# Minibinder design against ribosome maturation factor RimP

The target is a bacterial ribosome maturation factor RimP C-terminal domain-containing protein.

Target sequence: MAAIGTGRGPAPQEIKSFVGRKVRLELSPGSPLGDSLVGTLVGTIDAADGLVAVLEPEGRPGARVSCHYHYIRAIRPL

Starting binder: QPPSYLGLEVDLDDPDLAEEQVNKMFDRVERAVRERGSKRAQKRLLKFAKSDFEKIIDFMFKDHPEKKKLKKKLFKIMKKNVKKIEKVINQ

Backbone model:
Amino acid sequence: MAAIGTGRGPAPQEIKSFVGRKVRLELSPGSPLGDSLVGTLVGTIDAADGLVAVLEPEGRPGARVSCHYHYIRAIRPL
Amino acid sequence: QPPSYLGLEVDLDDPDLAEEQVNKMFDRVERAVRERGSKRAQKRLLKFAKSDFEKIIDFMFKDHPEKKKLKKKLFKIMKKNVKKIEKVINQ
Repeated sequence: MAAIGTGRGPAPQEIKSFVGRKVRLELSPGSPLGDSLVGTLVGTIDAADGLVAVLEPEGRPGARVSCHYHYIRAIRPL
Repeated sequence: QPPSYLGLEVDLDDPDLAEEQVNKMFDRVERAVRERGSKRAQKRLLKFAKSDFEKIIDFMFKDHPEKKKLKKKLFKIMKKNVKKIEKVINQ
């Protein structure tokens, strides 16, 4: 169950549990990717400052989007 | 502060659009570098940004049939940006 909360988002392990699934991400202000993102979570990367989620955006199979987990306020399966 | 520089959108089949997005990412890196209070912190941030960028691109292109060619182009753009930011640090 995804949580929507001010200033706190899902733990890295929760995000990893969605690998392979279509999800909706709610993103924090200041995100270079806007307020939300829908796509398939294709994997995660261990970056120096934490987890980076990599998605295939809905409707754009030729695209990939990376998003640091600190910008993810909520993750929901679709 | 979360590392805002790591958000990157790449069209794996449009290298010119990907170049634009990489340049925008490294503009964010430069801004973050300028806000650090010491050269040591600036250099460490740049080192991590470079390493993280390489991991992200390797992952994004892992199954792409032209991955060698496309990654080479993007890593060249990264190197140009890294050199630019190194000059900012060393002013």

All structures and binding changes described here are computational predictions, not experimental observations.

## 1. D52R

The D52R variant is predicted to bind worse than the starting design. In the binder's second helix, D52 rests against target A47 and hydrogen bonds to the backbone of A48. Arginine gives up these contacts for a salt bridge with target D49 and packing against V52. The short side chain's fit to this loop may be worth more than an exposed charge pair. The starting design remains the reference.

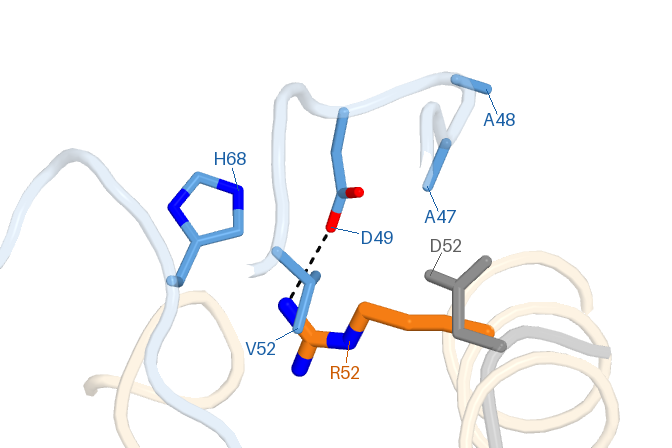
D52R near target A47, A48, D49 and V52, with the old side chain in gray, the new one in orange and target residues in blue. In every panel, a dashed line is a polar contact in that particular model; only those that persist from model to model count as bonds in the text.

## 2. L6Q

With L6Q, the modelled interaction gets stronger. Position 6, in the binder's N-terminal loop, still lies against target H68 but loses its backbone hydrogen bond to S66. Binder Y5 gains a hydrogen bond to target D49, while binder D52 comes close to that same negative charge. The benefit may come from a rearranged loop more than from glutamine itself. This variant becomes the reference.

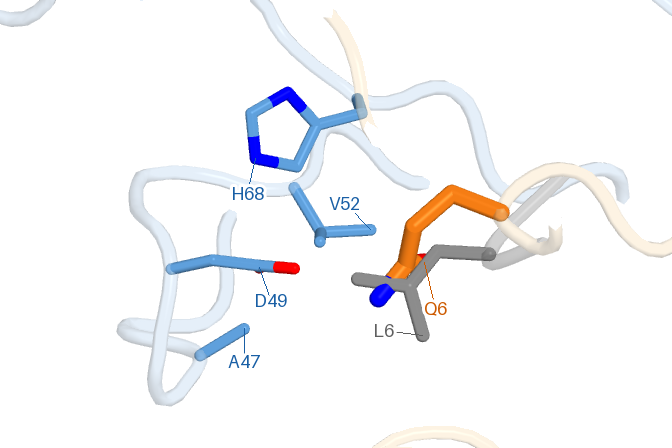
L6Q beside target A47, D49, V52 and H68.

## 3. D11N+D13E+K55V

Predicted binding is about the same for D11N+D13E+K55V. Binder N11, like the aspartate before it, only grazes the target, while the longer E13 settles against target G62. In the second helix, V55 keeps lysine's packing on target I45 but cannot hydrogen bond to the D46 backbone. Binder F48 gains contact with target D49, and binder P2, Y5 and L12 lose contacts. These shifts may offset one another, and the reference stays.

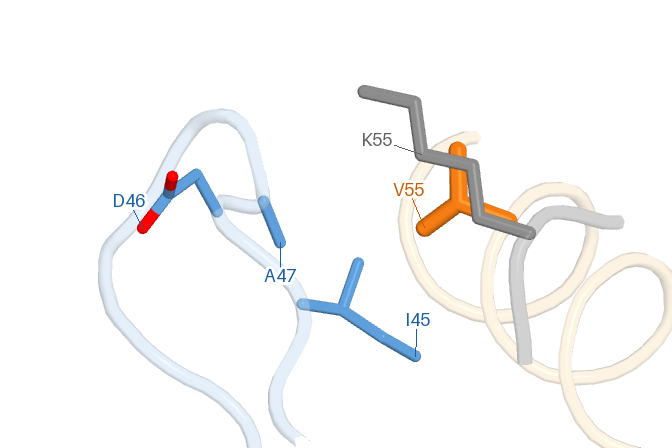
K55V next to target I45, D46 and A47.

## 4. P3L+K55F

P3L+K55F is expected to be a weaker binder and is not kept. Binder P3 touches target D49 and H68, and its backbone hydrogen bonds to Y71. Leucine lies against H68, H70 and Y71 without that bond, and the neighbouring binder P2 loses its packing on the target. F55 retains contact with target I45 but not the bond to D46. Since K55V lost that bond in a tolerated variant, a disturbed N-terminal loop or the bulk of phenylalanine seems the likelier cause.

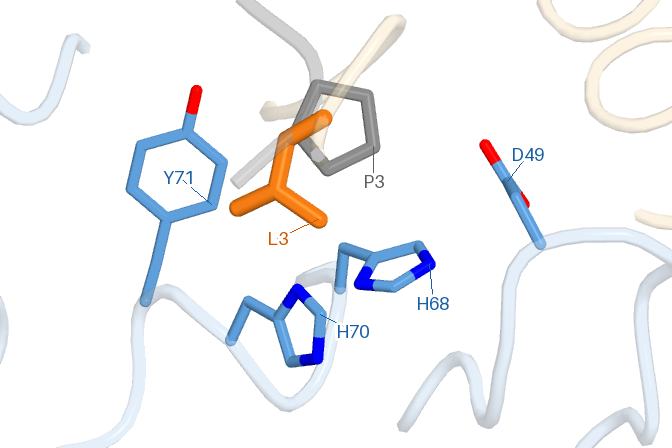
P3L among target D49, H68, H70 and Y71.

## 5. Q1M+F48V+I56M

The modelled interaction gets much weaker with Q1M+F48V+I56M. Binder Q1 only brushes target H70, and methionine finds no lasting contact. V48 touches target A48 as phenylalanine did. In the second helix, M56 keeps isoleucine's contacts with target I45 and S66 but loses V52, and binder M60 loses target V65. Poorer hydrophobic packing around position 56 is a plausible cause, though that substitution is not tested alone. The reference is unchanged.

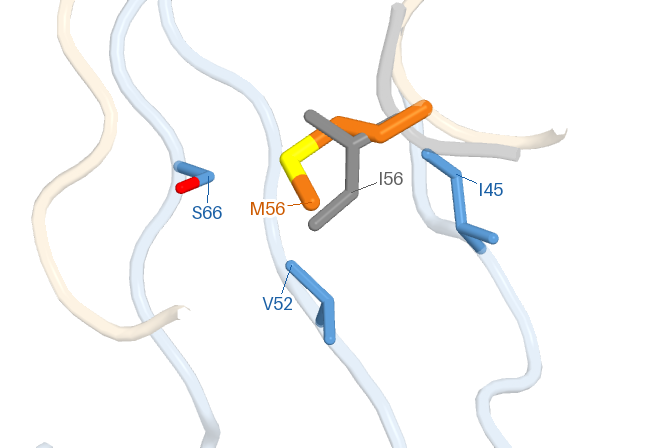
I56M facing target I45, V52 and S66.

## 6. G7N+H64F

G7N+H64F is predicted to bind better. Binder G7 hardly reaches the target, whereas asparagine fits against target P32, L33, C67 and Y71 and hydrogen bonds to the H68 backbone. In the loop after the second helix, binder H64 has no stable contact, while phenylalanine lies against target R64, whose side chain suits an aromatic partner. Binder Q1, P2 and S4 form new contacts with target Y71, although P2 and P3 shed others. Both substitutions add interface, so either could be responsible, and both enter the reference.

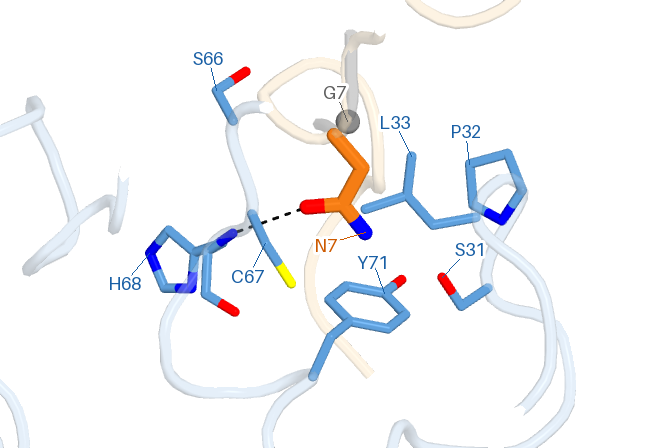
G7N with target P32, L33, C67, H68 and Y71 around it.

## 7. V10Y+D11H

V10Y+D11H is expected to be a far weaker binder. Both positions lie in the binder strand that pairs with the target. Y10 preserves valine's backbone pairing with target R64, but H11 replaces the salt bridge that D11 now makes to target R60 with a hydrogen bond and packing. Binder L8 loses a backbone hydrogen bond to target S66, while binder D13 takes over from L12 in packing against target G62. The larger rings may distort the strand, and the lost charge pair may add to the cost. Neither substitution is kept.

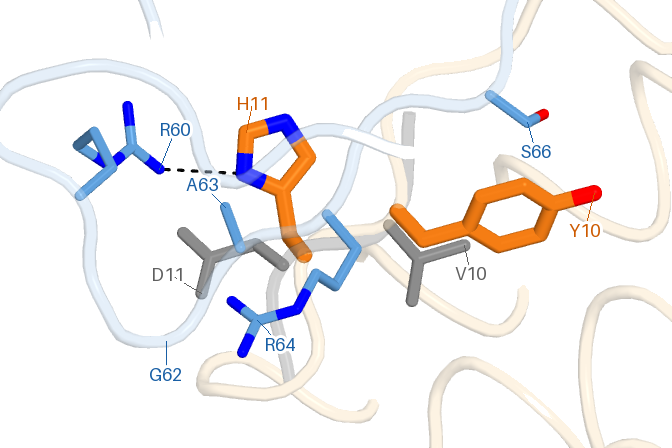
V10Y+D11H along target R60, G62, A63, R64 and S66.

## 8. Q1V+P2F

Q1V+P2F leaves the modelled interaction essentially unchanged. At the binder's N-terminus, valine loses glutamine's contact with target Y71. F2 does what proline did, resting on target H70 and hydrogen bonding to Y71 through its backbone. The larger ring finds no new partner, which may be why it brings no evident benefit. The reference is retained.

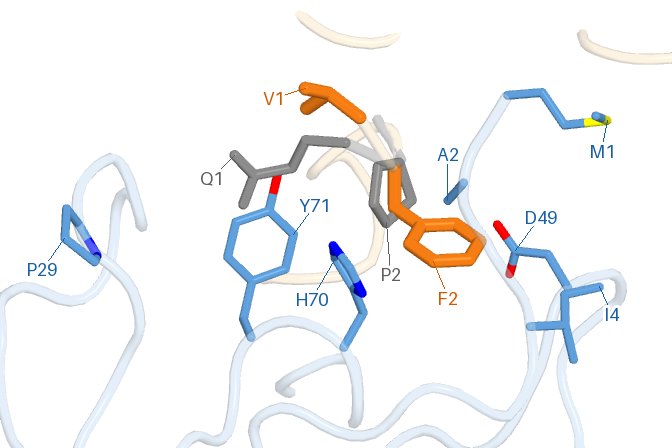
Q1V+P2F near target I4, D49, H70 and Y71.

## 9. L12V

L12V is predicted to bind about as well as the reference and is not adopted. Just past the binder strand, both residues touch target G62 and pair with its backbone, an interaction that need not depend on side-chain length. Binder D11 gains contact with target A63, and binder D63 forms a salt bridge with target R64, without a net predicted gain.

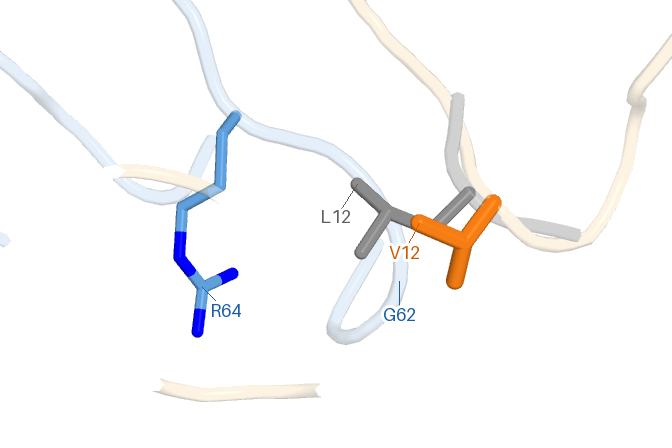
L12V beside target G62 and R64.

## 10. Q1M+L8K+F64Y

For Q1M+L8K+F64Y, predicted binding is much worse, so the reference stays. Binder M1 adds target H70 to the Y71 contact, K8 keeps leucine's backbone bonds to target S66, and Y64 adds a hydrogen bond while still lying against target R64. Binder I56 loses target S66, but the contacts do little to explain so large a drop. One possibility is that lysine brings an unpaired charge into a sheltered part of the strand interface.

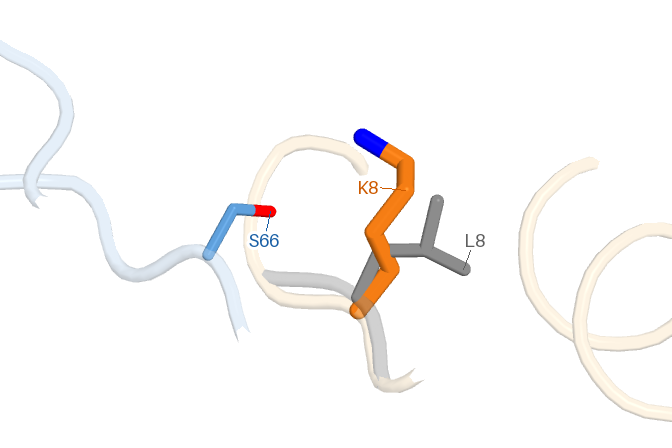
L8K opposite target S66.

## 11. D58N

The modelled interaction holds steady with D58N. This position in the binder's second helix has no persistent target contact as either aspartate or asparagine, so its charge appears to matter little. The substitution is not carried forward.

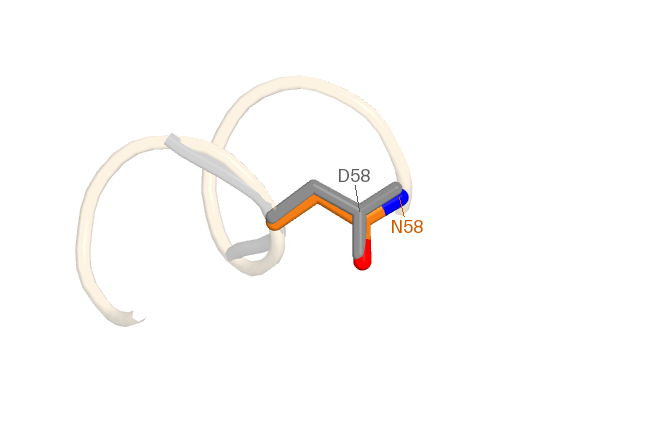
D58N, with no target residue close enough to be drawn.

## 12. E54K

E54K is expected to be neither a stronger nor a weaker binder. Both side chains, also in the second helix, stay clear of the target, which probably explains why even a charge reversal passes unnoticed. The reference keeps E54.

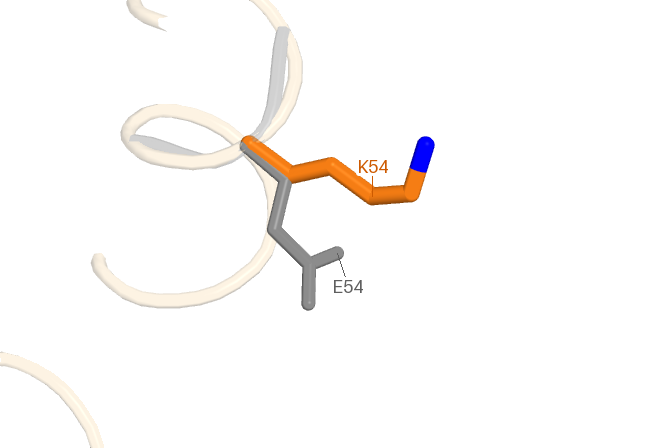
E54K, with no target residue near enough to appear.

## 13. Q1R

Q1R makes little difference to predicted binding. Binder Q1 leans on target Y71, whereas arginine has no settled partner. As with Q1V, losing this contact costs little, which suggests that the first residue is loosely held. The reference is unchanged.

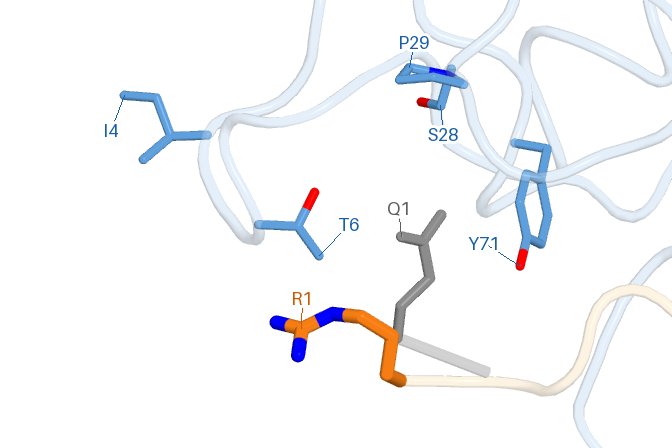
Q1R in the vicinity of target I4, P29 and Y71.

## 14. Q6E+E9D

With Q6E+E9D, the modelled interaction is about as strong as before. In the current reference, binder Q6 hydrogen bonds to target D49. Glutamate instead places a like charge there, while keeping the packing on target V52 and H68 and the backbone bond to S66. Binder D9, though shorter than glutamate, preserves the salt bridge to target R60 and contact with V65. Binder I56 loses target S66. The glutamine's hydrogen bond appears dispensable, and neither substitution is adopted.

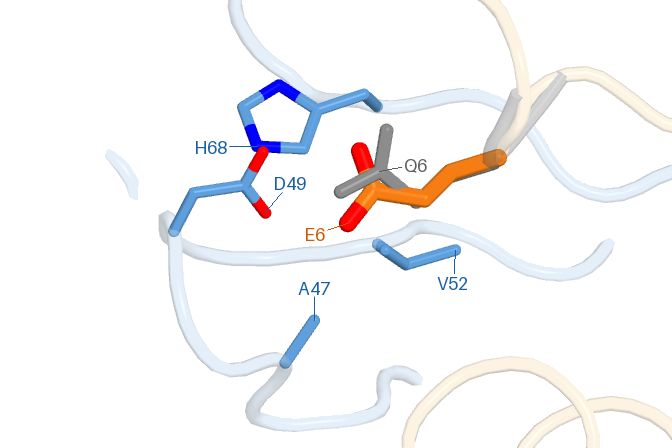
Q6E close to target A47, D49, V52 and H68.

## 15. S4Y+Q6L+L8F

S4Y+Q6L+L8F is expected to be a stronger binder. Binder Y4 keeps serine's contact with target Y71 but not P32. Restoring L6 removes glutamine's contacts with target D49, V52 and H68, leaving the backbone bond to S66. F8 still pairs with the S66 backbone and trades a further hydrogen bond for packing on that residue.

Elsewhere, binder P2 and P3 regain packing on the target, binder Q1 and L12 lose some, and binder D52 moves away from the like charge of target D49. Aromatic packing and a better seated loop could both contribute. All the substitutions pass into the reference, showing that the earlier benefit of Q6 does not make it essential.

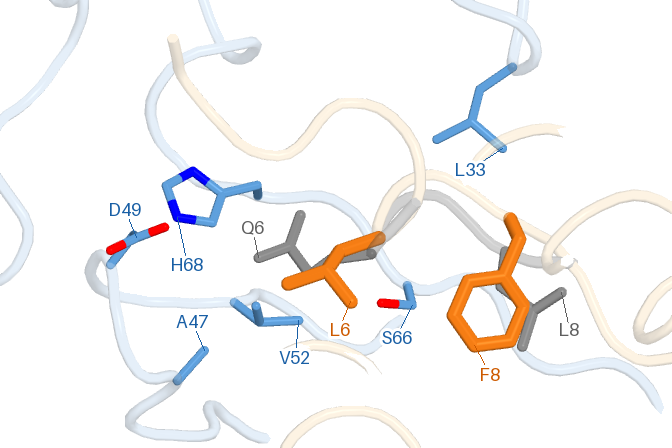
Q6L+L8F near target L33, D49, V52, S66 and H68.

## 16. Q1G+F48D

Q1G+F48D is predicted to bind no better or worse, and the reference stands. Glycine removes binder Q1's faint contact with target I4. In the second helix, D48 touches target A48 as phenylalanine did, while bringing a like charge near D49. This tolerance suggests that position 48 is peripheral, and makes I56M the stronger suspect in variant 5.

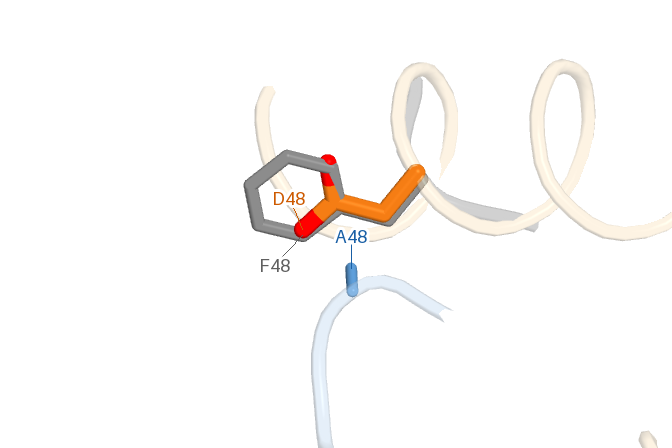
Q1G+F48D, showing position 48 beside target A48.

## Best design

Variant 15 is the best overall and is predicted to bind far better than the start, with a confidently modelled interface. It carries S4Y, G7N, L8F and H64F, with position 6 back to leucine.

Final binder: QPPYYLNFEVDLDDPDLAEEQVNKMFDRVERAVRERGSKRAQKRLLKFAKSDFEKIIDFMFKDFPEKKKLKKKLFKIMKKNVKKIEKVINQ

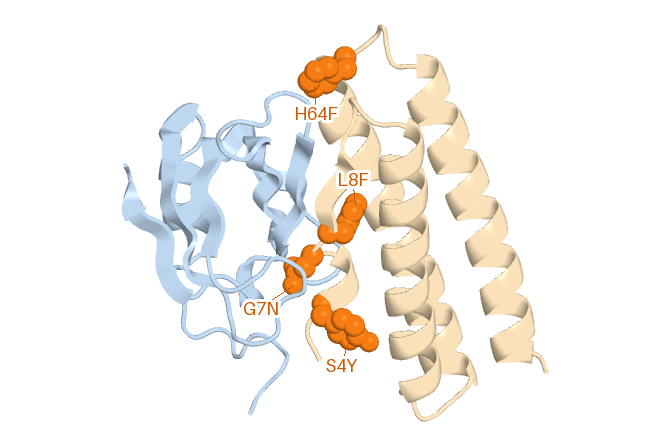
The final complex, with the target in pale blue, the binder in pale orange and side chains that differ from the start as orange spheres.

## What the target wants

The predictions favor a binder whose F8, V10 and L12 pair their backbones with target S66, R64 and G62, with acidic side chains at positions 9 and 11 facing target R60. Ahead of this strand, they favor asparagine at 7 reaching the target H68 backbone, and proline at 3 with a proline or aromatic residue at 2 against target H68, H70 and Y71. Aromatic residues at 4, 8 and 64 appear in improved variants, though none is tested alone.

On the second helix, the favored design has hydrophobic I56, F59 and M60 covering the target surface around V42, I45, V52, V54 and V65, with a short aspartate at 52 meeting the A48 backbone. Binder positions 1, 48, 54 and 58 look permissive, and 6 and 12 allow some variation.

The clearest substitution to avoid is D52R. Lysine at 8, large rings at 10 and 11, methionine at 56, and P3L together with K55F also merit caution, although their predicted penalties arise only in combinations.